# An antibody Fv against a Megamonas DUF1659 protein

The target, a DUF1659 domain-containing protein from Megamonas: MAVKKNAECEIIIKVETGTTSTGKASYSSRSFGYINPSLAEDDILDIGQKIAGLQKYNLGSVNRQDTAEIAAE

The starting Fv: VH: EVQLVQSGAEVKKPGSSVKVSCKASGGNLKNDGISWVRQAPGQGLEWMGAIFSLFGSTNYAQKFQGRVTITADESTSTAYMELSSLRSEDTAVYYCARIAILGLFIDYWGQGTLVTVSS VL: NFMLTQPHSVSESPGKTVTISCTRSSGSIDSRELQWYQQRPGSAPTTVIYEGSERPSGVPDRFSGSIDSSSNSASLTISGLKTEDEADYYCQSDDKRGRVMIFGGGTKLTVL

Predicted starting complex, target first:
């Protein structure tokens, strides 16, 4: 039975930090490691919303990036 | 203003364990991380591990994996680092440090706790 | 995993400018994950630069940080050097996946 090993999770948020030359919102990416890979998507979204709120930015998107080795048990 | 106040110096015998406390005031252990860094006499800074309660994670340096346990009690705003199977080379000043979630960098350091391991 | 390499020591006279380097062994150096700490003898470290070039409140502007991506290194520059700047200086970065913090070996600054 295959299992995950050495799982890692990173949250990547895009936040509005400016305006393009045409007046549309421009976004910056911020990434945060040390994320428990077992968190559900609702938890990930909540974390991203809290981080954006603490930084006083308008949140554009919250993304997760997971990496793991797949190995036999 | 965030202050980190650590427990006092300890003298330990080889093979025993030590648990150092780090009480935070003016900060929020729910949102901030606590890193543990040690410094042996005359040596540089060595990262041991960190706890991030908001992220649901605790991470350890490979060198200390299996010997170190880092925990936090949000109700008392206190973090703990326990190091087991002590050896003489574990003699060091142990620092806790706040990791600001916004930049994931250390912005405040505790005063340090000297742990001396001698037979 | 990567290493951060710093010179063991540097020295300079009061009023002059000193630069301390921090070279990353593998992977690209990233200002968003690059900090500098000052440790005076007998004291806990304090943060003097975060995110490559930002100064915490209370750190004088004669402390500056920069990144040189071509040499994969960071620099801490201290201008108008004062005797109280005599300390050990450490650079620090992390793995972008957030698993570990890496410290440089430290640089002893002597002000003569």
């Amino acid at each position: 039975m295959a299992v995950k090993k050495n799982a890692e999770c990173e949250i990547i948020i895009k936040v509005e930090t400016g305006t393009t030359s045409t007046g549309k919102a421009s976004y910056s990416s911020r990434s945060f490691g040390y994320i428990n890979p077992s968190l559900a998507e609702d938890d990930i979204l909540d974390i991203g919303q809290k981080i954006a709120g603490l930084q006083k930015y308008n949140l554009g998107s919250v993304n997760r990036q997971d990496t793991a080795e797949i190995a036999a048990e | 203003e965030v202050q980190l106040v650590q427990s006092g110096a300890e003298v330990k015998k080889p093979g025993s364990s030590v648990k150092v406390s780090c009480k935070a005031s003016g900060g929020n252990l729910k949102n901030d991380g606590i890193s543990w860094v040690r410094q042996a006499p005359g040596q540089g800074l060595e990262w041991m591990g960190a706890i991030f309660s908001l992220f649901g994670s605790t991470n350890y340096a490979q060198k200390f994996q299996g010997r170190v346990t880092i925990t936090a009690d949000e109700s008392t705003s206190t973090a703990y680092m326990e190091l087991s199977s002590l050896r003489s080379e574990d003699t060091a000043v142990y620092y806790c440090a706040r990791i600001a979630i916004l930049g994931l960098f250390i912005d405040y350091w505790g005063q340090g706790t000297l742990v001396t391991v001698s037979s | 995993n990567f290493m951060l390499t710093q010179p063991h020591s540097v020295s300079e006279s009061p009023g002059k400018t000193v630069t301390i380097s921090c070279t990353r062994s593998s992977g690209s150096i990233d200002s968003r994950e690059l900090q500098w700490y000052q440790q005076r003898p007998g004291s806990a470290p304090t943060t003097v630069i975060y995110e490559g070039s930002e100064r915490p409140s209370g750190v004088p502007d004669r402390f500056s940080g920069s990144i040189d991506s071509s040499s994969n290194s960071a620099s801490l520059t201290i201008s108008g050097l004062k005797t109280e700047d005599e300390a050990d200086y450490y650079c620090q970065s992390d793995d972008k996946r957030g698993r570990v913090m890496i410290f440089g070996g430290g640089t002893k600054l002597t002000v003569l």

The site combined a largely hydrophobic helical surface (I47, K50, I51, L54), strand residues including F32 and the acidic E8 and E10, and a loop containing G33 to P37 and L39. Antibody residues are marked HC or LC for the heavy or light chain and numbered sequentially along each; unmarked residues are the target's. All structures and binding effects were computed, and none was measured.

## CDR-H1 and CDR-H2

Trial 1 suggested that HC F52Y + HC S57G may make the Fv a less potent binder than the starting design. Neither version could be placed on the target with confidence, so contacts could not explain the drop.

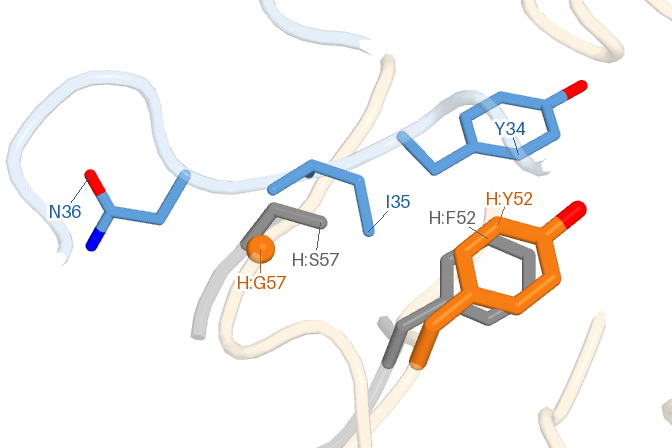
HC F52Y + HC S57G near Y34, I35 and N36, with old side chains gray, new ones orange and target residues blue. Only one of the repeated predictions is pictured each time, with dashes for its possible hydrogen bonds; some don't hold up in repeat predictions, and the text doesn't count them.

In trial 2, the predicted effect of HC S57F on affinity was detrimental. The pose remained uncertain, leaving no structural account of what the added ring did.

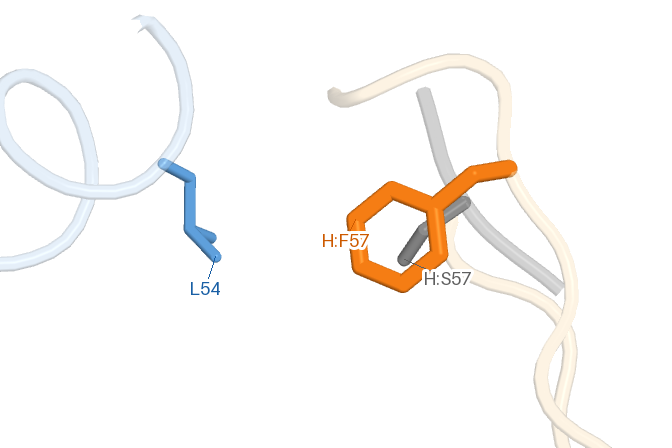
HC S57F, shown with target L54.

On the prediction for trial 3, HC N31M would make binding stronger. The complex now had a defined pose, with the methionine against K50 and L54. A flexible, nonpolar side chain probably suited the leucine and the lysine's aliphatic stem better than a short amide did. This variant became the running best.

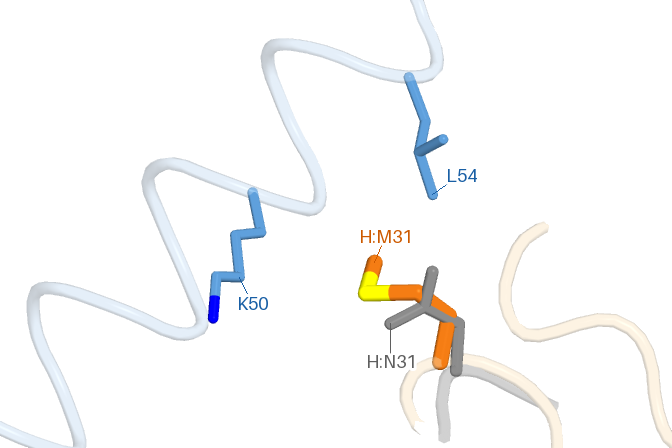
HC N31M beside target K50 and L54.

## CDR-L3, Y34 and the acidic strand

Trial 4 indicated that LC R97K may leave the Fv less potent at binding than the running best. The arginine had only grazed G33, Y34 and T67, yet with lysine the pose became unreliable. Both residues are positive, so the reach or shape of the guanidinium may have mattered.

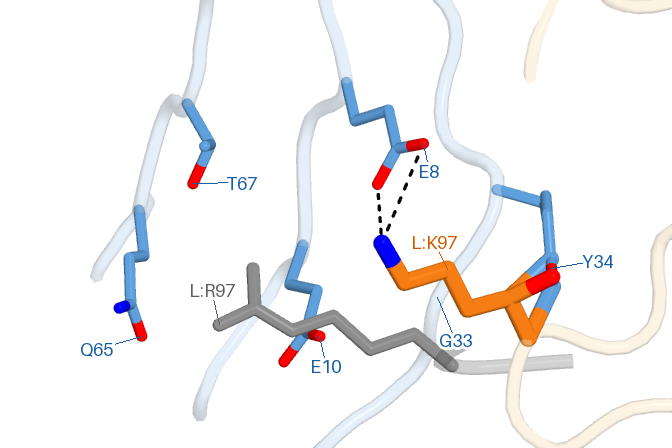
LC R97K among target E8, E10, G33, Y34 and T67.

For LC D94N, trial 5, the expected effect on affinity was strongly detrimental. The aspartate had made only marginal contact with Y34, and the amide variant could not be placed reliably. So light a contact did not explain so large a loss.

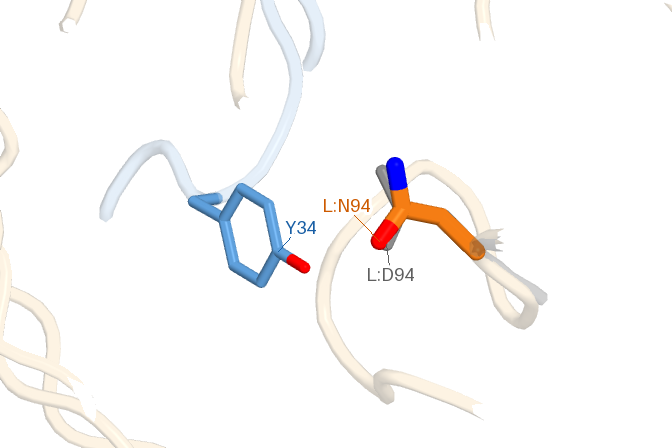
LC D94N beside target Y34.

As modelled in trial 6, LC G98R would make binding much stronger. The glycine's backbone hydrogen bond to Y34 gave way to arginine packing against E8, a plausible match of charges. Its neighbours also engaged: LC D94 packed against Y34, while LC K96 gained contact with G33 and a main-chain hydrogen bond with Y34. The benefit may therefore have come from reseating the whole loop. LC G98R joined HC N31M in the running best.

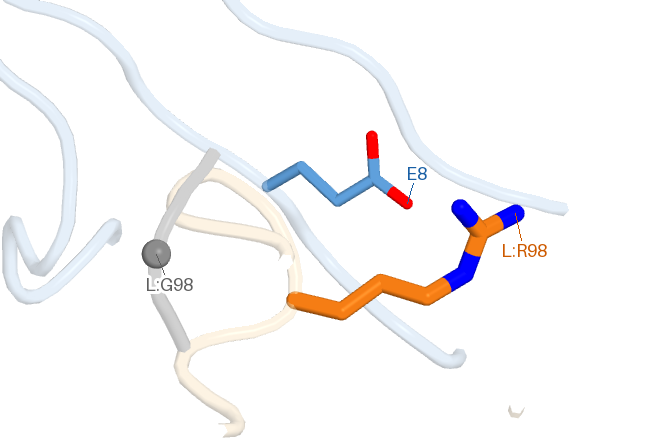
LC G98R beside target E8.

Trial 7 predicted that LC D94N + LC R97K may render the Fv far less potent at binding. By now the aspartate both touched and hydrogen-bonded to Y34, and the arginine lay against E8 and E10, forming a salt bridge with the latter. The double mutant had no dependable pose. Each mutation had hurt alone earlier, though their shares here could not be separated.

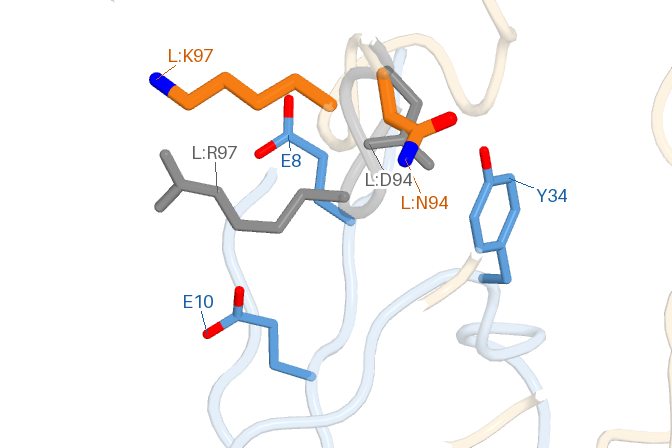
LC D94N + LC R97K with target E8, E10 and Y34.

## The hydrophobic patch and the Y34 loop

In trial 8, the computed effect of HC F55I + HC L102I on affinity was severely detrimental. HC F55 had nestled among F32, Y34, I35, I47 and I51, with a main-chain hydrogen bond to N36, while HC L102 rested on L54 and Q55. The variant's placement was uncertain. Beta-branched side chains may have fitted poorly despite being hydrophobic, but neither mutation could be singled out.

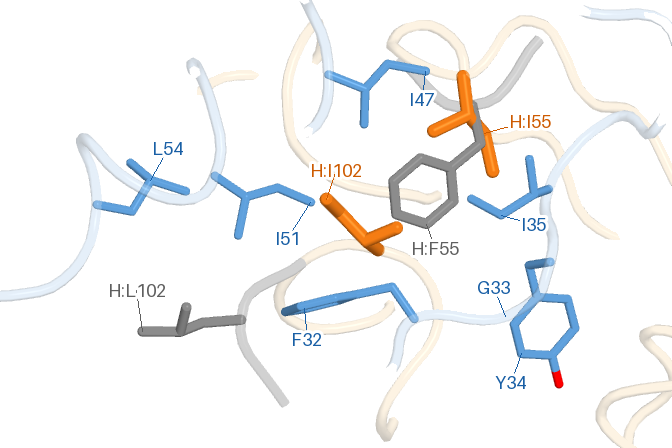
HC F55I + HC L102I with target F32, Y34, I35, I47, I51 and L54.

By the prediction in trial 9, HC L104Y + LC D94Y would make binding much weaker. The leucine had covered F32 and the aspartate had hydrogen-bonded to Y34; with two tyrosines, no clear pose emerged. Crowding at either position, or loss of the carboxylate, could have been responsible.

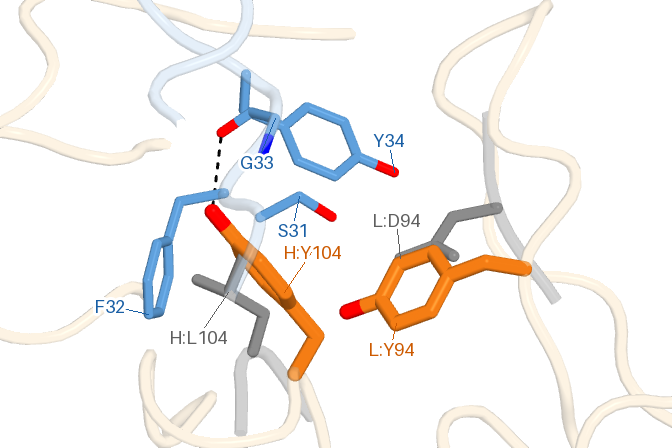
HC L104Y + LC D94Y near target F32, G33 and Y34.

Trial 10 suggested that LC K96Y may give a far less potent binder in the model. The lysine had lain along G33 and Y34, pairing its backbone with that of Y34, and the mutant could not be positioned confidently. Tyrosine has the same backbone groups, so its bulky ring or missing charge was the likelier problem.

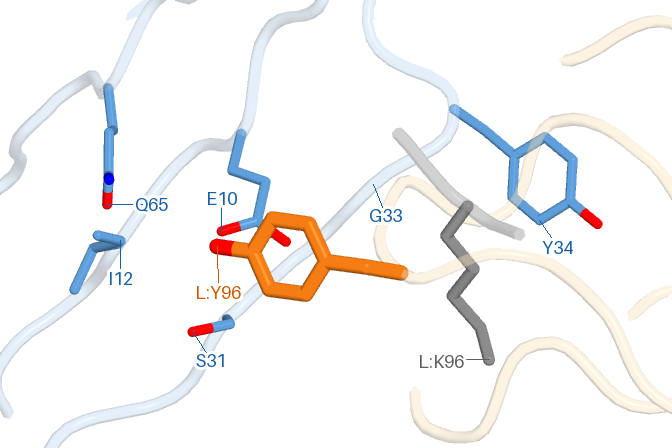
LC K96Y near target E10, G33, Y34 and Q65.

The predicted effect on affinity of HC F55G, trial 11, was strongly detrimental. Glycine removed the ring that had spanned the target's loop and helix, and the pose became indeterminate. This single mutation supported reading HC F55 as a hydrophobic anchor, although added backbone flexibility may also have contributed.

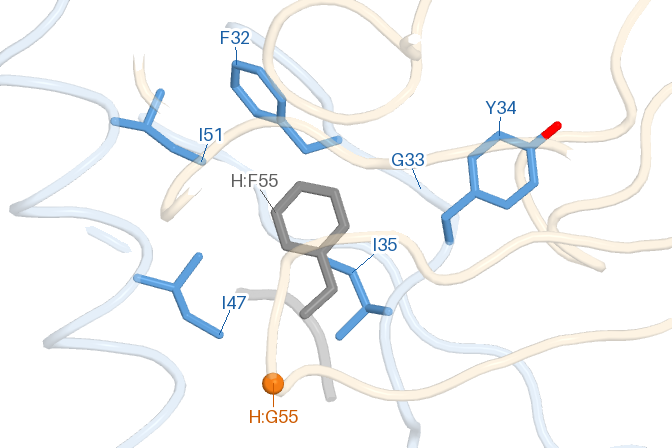
HC F55G with target F32, Y34, I35, I47 and I51.

## Along CDR-L3 and CDR-H3

As computed in trial 12, LC R97H + LC M101Y would make binding weaker. Histidine hydrogen-bonded to E8 but lacked the arginine's salt bridge to E10. Tyrosine packed against Y34, which the methionine had only brushed, and HC L104 reached Y34 too. However, the main-chain bond from LC K96 to Y34 and the contact of LC R99 with P37 were lost, and the losses apparently outweighed the gains.

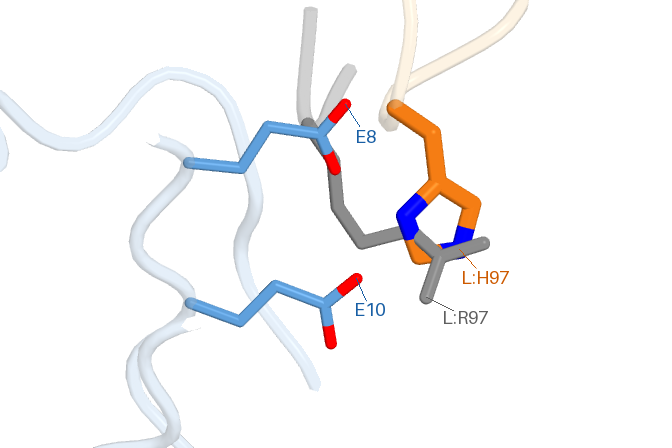
LC R97H beside target E8 and E10.

Trial 13 predicted that LC R98S may leave the Fv far less potent at binding. The arginine had rested against E8, and serine yielded no trustworthy pose. Since glycine had also done much worse here, length, positive charge or both seemed important.

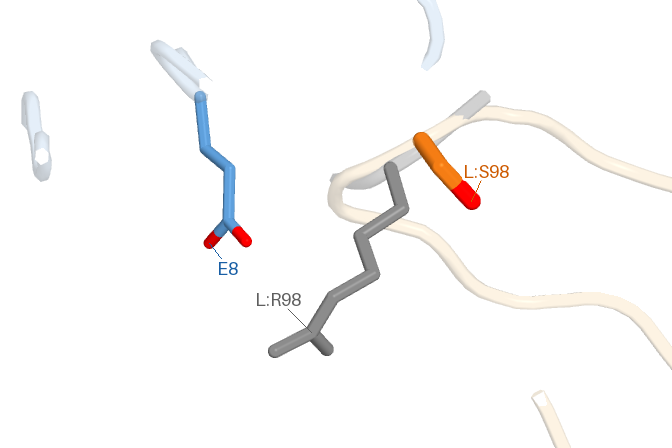
LC R98S beside target E8.

For HC I101A, trial 14, the expected effect on affinity was severely detrimental. The isoleucine had only skimmed F32, I51 and L54, yet shortening it left the pose unresolved. Those contacts hardly explained the loss; the side chain may have helped shape CDR-H3.

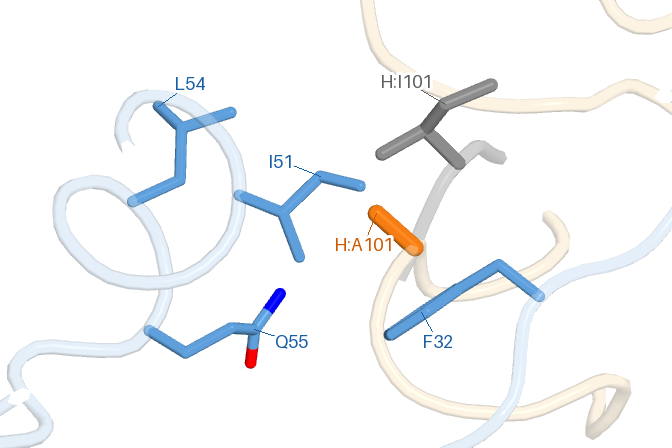
HC I101A with target F32, I51, L54 and Q55.

On the prediction for trial 15, LC M101Y alone would make binding weaker. Tyrosine again replaced a glancing contact with packing on Y34, joined by HC L104. LC R97 exchanged its packing on E8 for a salt bridge, while LC D94 lost its packing on Y34 and LC R99 its contact with P37. The larger ring seemed to gain its place at its neighbours' expense.

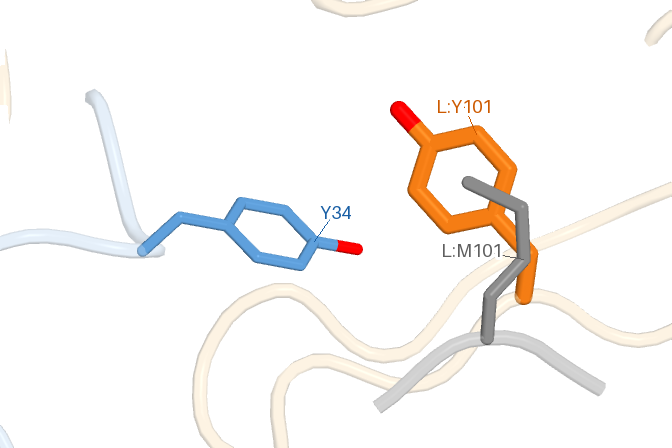
LC M101Y beside target Y34.

Modelling in trial 16 indicated that HC I101M may make the Fv a far less potent binder. Of the isoleucine's three light contacts, methionine kept only F32. On the other chain, LC K96 lost its packing on G33 and Y34 and its main-chain bond. Together with the alanine result, this suggested that isoleucine's shape helped seat both chains.

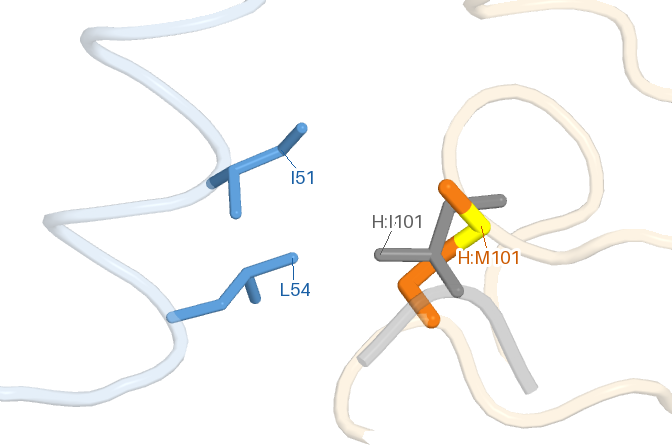
HC I101M near target I51 and L54.

In trial 17, the computed effect of LC R99I on affinity was strongly detrimental. The arginine had stretched across Y34 and P37 and hydrogen-bonded to the backbone of A7. The mutant had no convincing pose, perhaps because isoleucine offered neither the reach nor a side-chain donor.

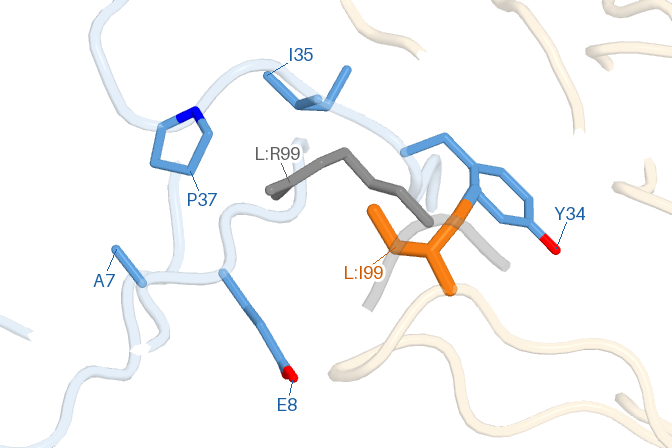
LC R99I with target A7, Y34 and P37.

## The helix and the N36 side of the loop

As modelled in trial 18, HC M31L + HC G56K would make binding stronger. Leucine kept the methionine's contact with L54 but not K50. Lysine preserved the glycine's backbone hydrogen bond to N36 and added packing against L39, while LC R99 lost its bond to A7. The L39 contact may have helped, but neither mutation was tested alone. Both entered the running best.

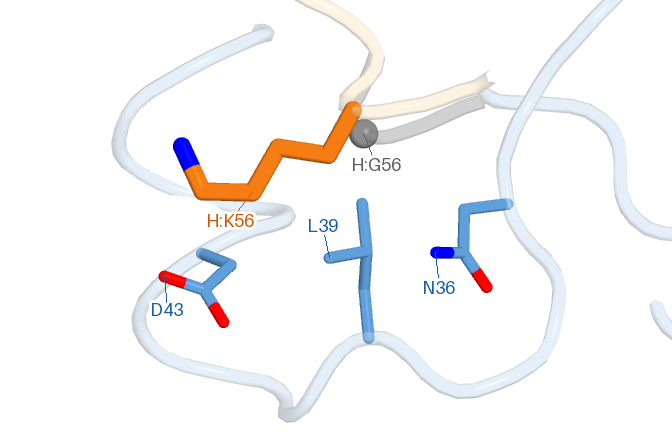
HC G56K with target N36, L39 and D43.

## The whole interface

The best design came from trial 18. It differed from the start by HC N31L + HC G56K + LC G98R and was predicted to bind far better, with a confidently modelled interface.

Its sequence: VH: EVQLVQSGAEVKKPGSSVKVSCKASGGNLKLDGISWVRQAPGQGLEWMGAIFSLFKSTNYAQKFQGRVTITADESTSTAYMELSSLRSEDTAVYYCARIAILGLFIDYWGQGTLVTVSS VL: NFMLTQPHSVSESPGKTVTISCTRSSGSIDSRELQWYQQRPGSAPTTVIYEGSERPSGVPDRFSGSIDSSSNSASLTISGLKTEDEADYYCQSDDKRRRVMIFGGGTKLTVL

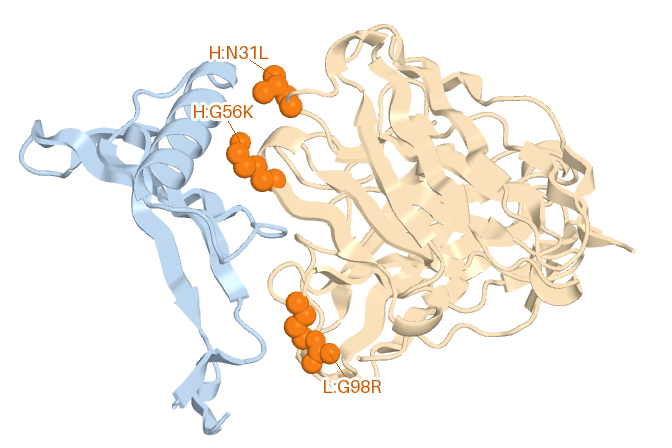
The final complex, with the target pale blue, the Fv pale orange and side chains that differ from the start as orange spheres.

The predictions favored a binder that covered the hydrophobic patch with its heavy chain: a phenyl ring at HC F55 against Y34, I35 and I47, HC L54 on I47 and K50, HC L104 on F32, and nonpolar HC L31 and HC L102 on target L54. They also favored holding the target's loop through hydrogen bonds, from the HC F55 and HC K56 backbones to N36, and from HC S57, LC D94 and the LC K96 and LC V100 backbones to Y34.

In CDR-L3, the preferred side chains were long and basic, with LC K96 along G33 and Y34, LC R97 pairing with E10 and LC R99 covering Y34 and P37, alongside the small acidic LC D94. LC R98 and HC I101 were also preferred to the alternatives tried, although neither was among the main final contacts. The changes to avoid, on these predictions, were removing the HC F55 ring, replacing HC I101 or the CDR-L3 arginines, neutralizing LC D94, and crowding Y34 with added tyrosines.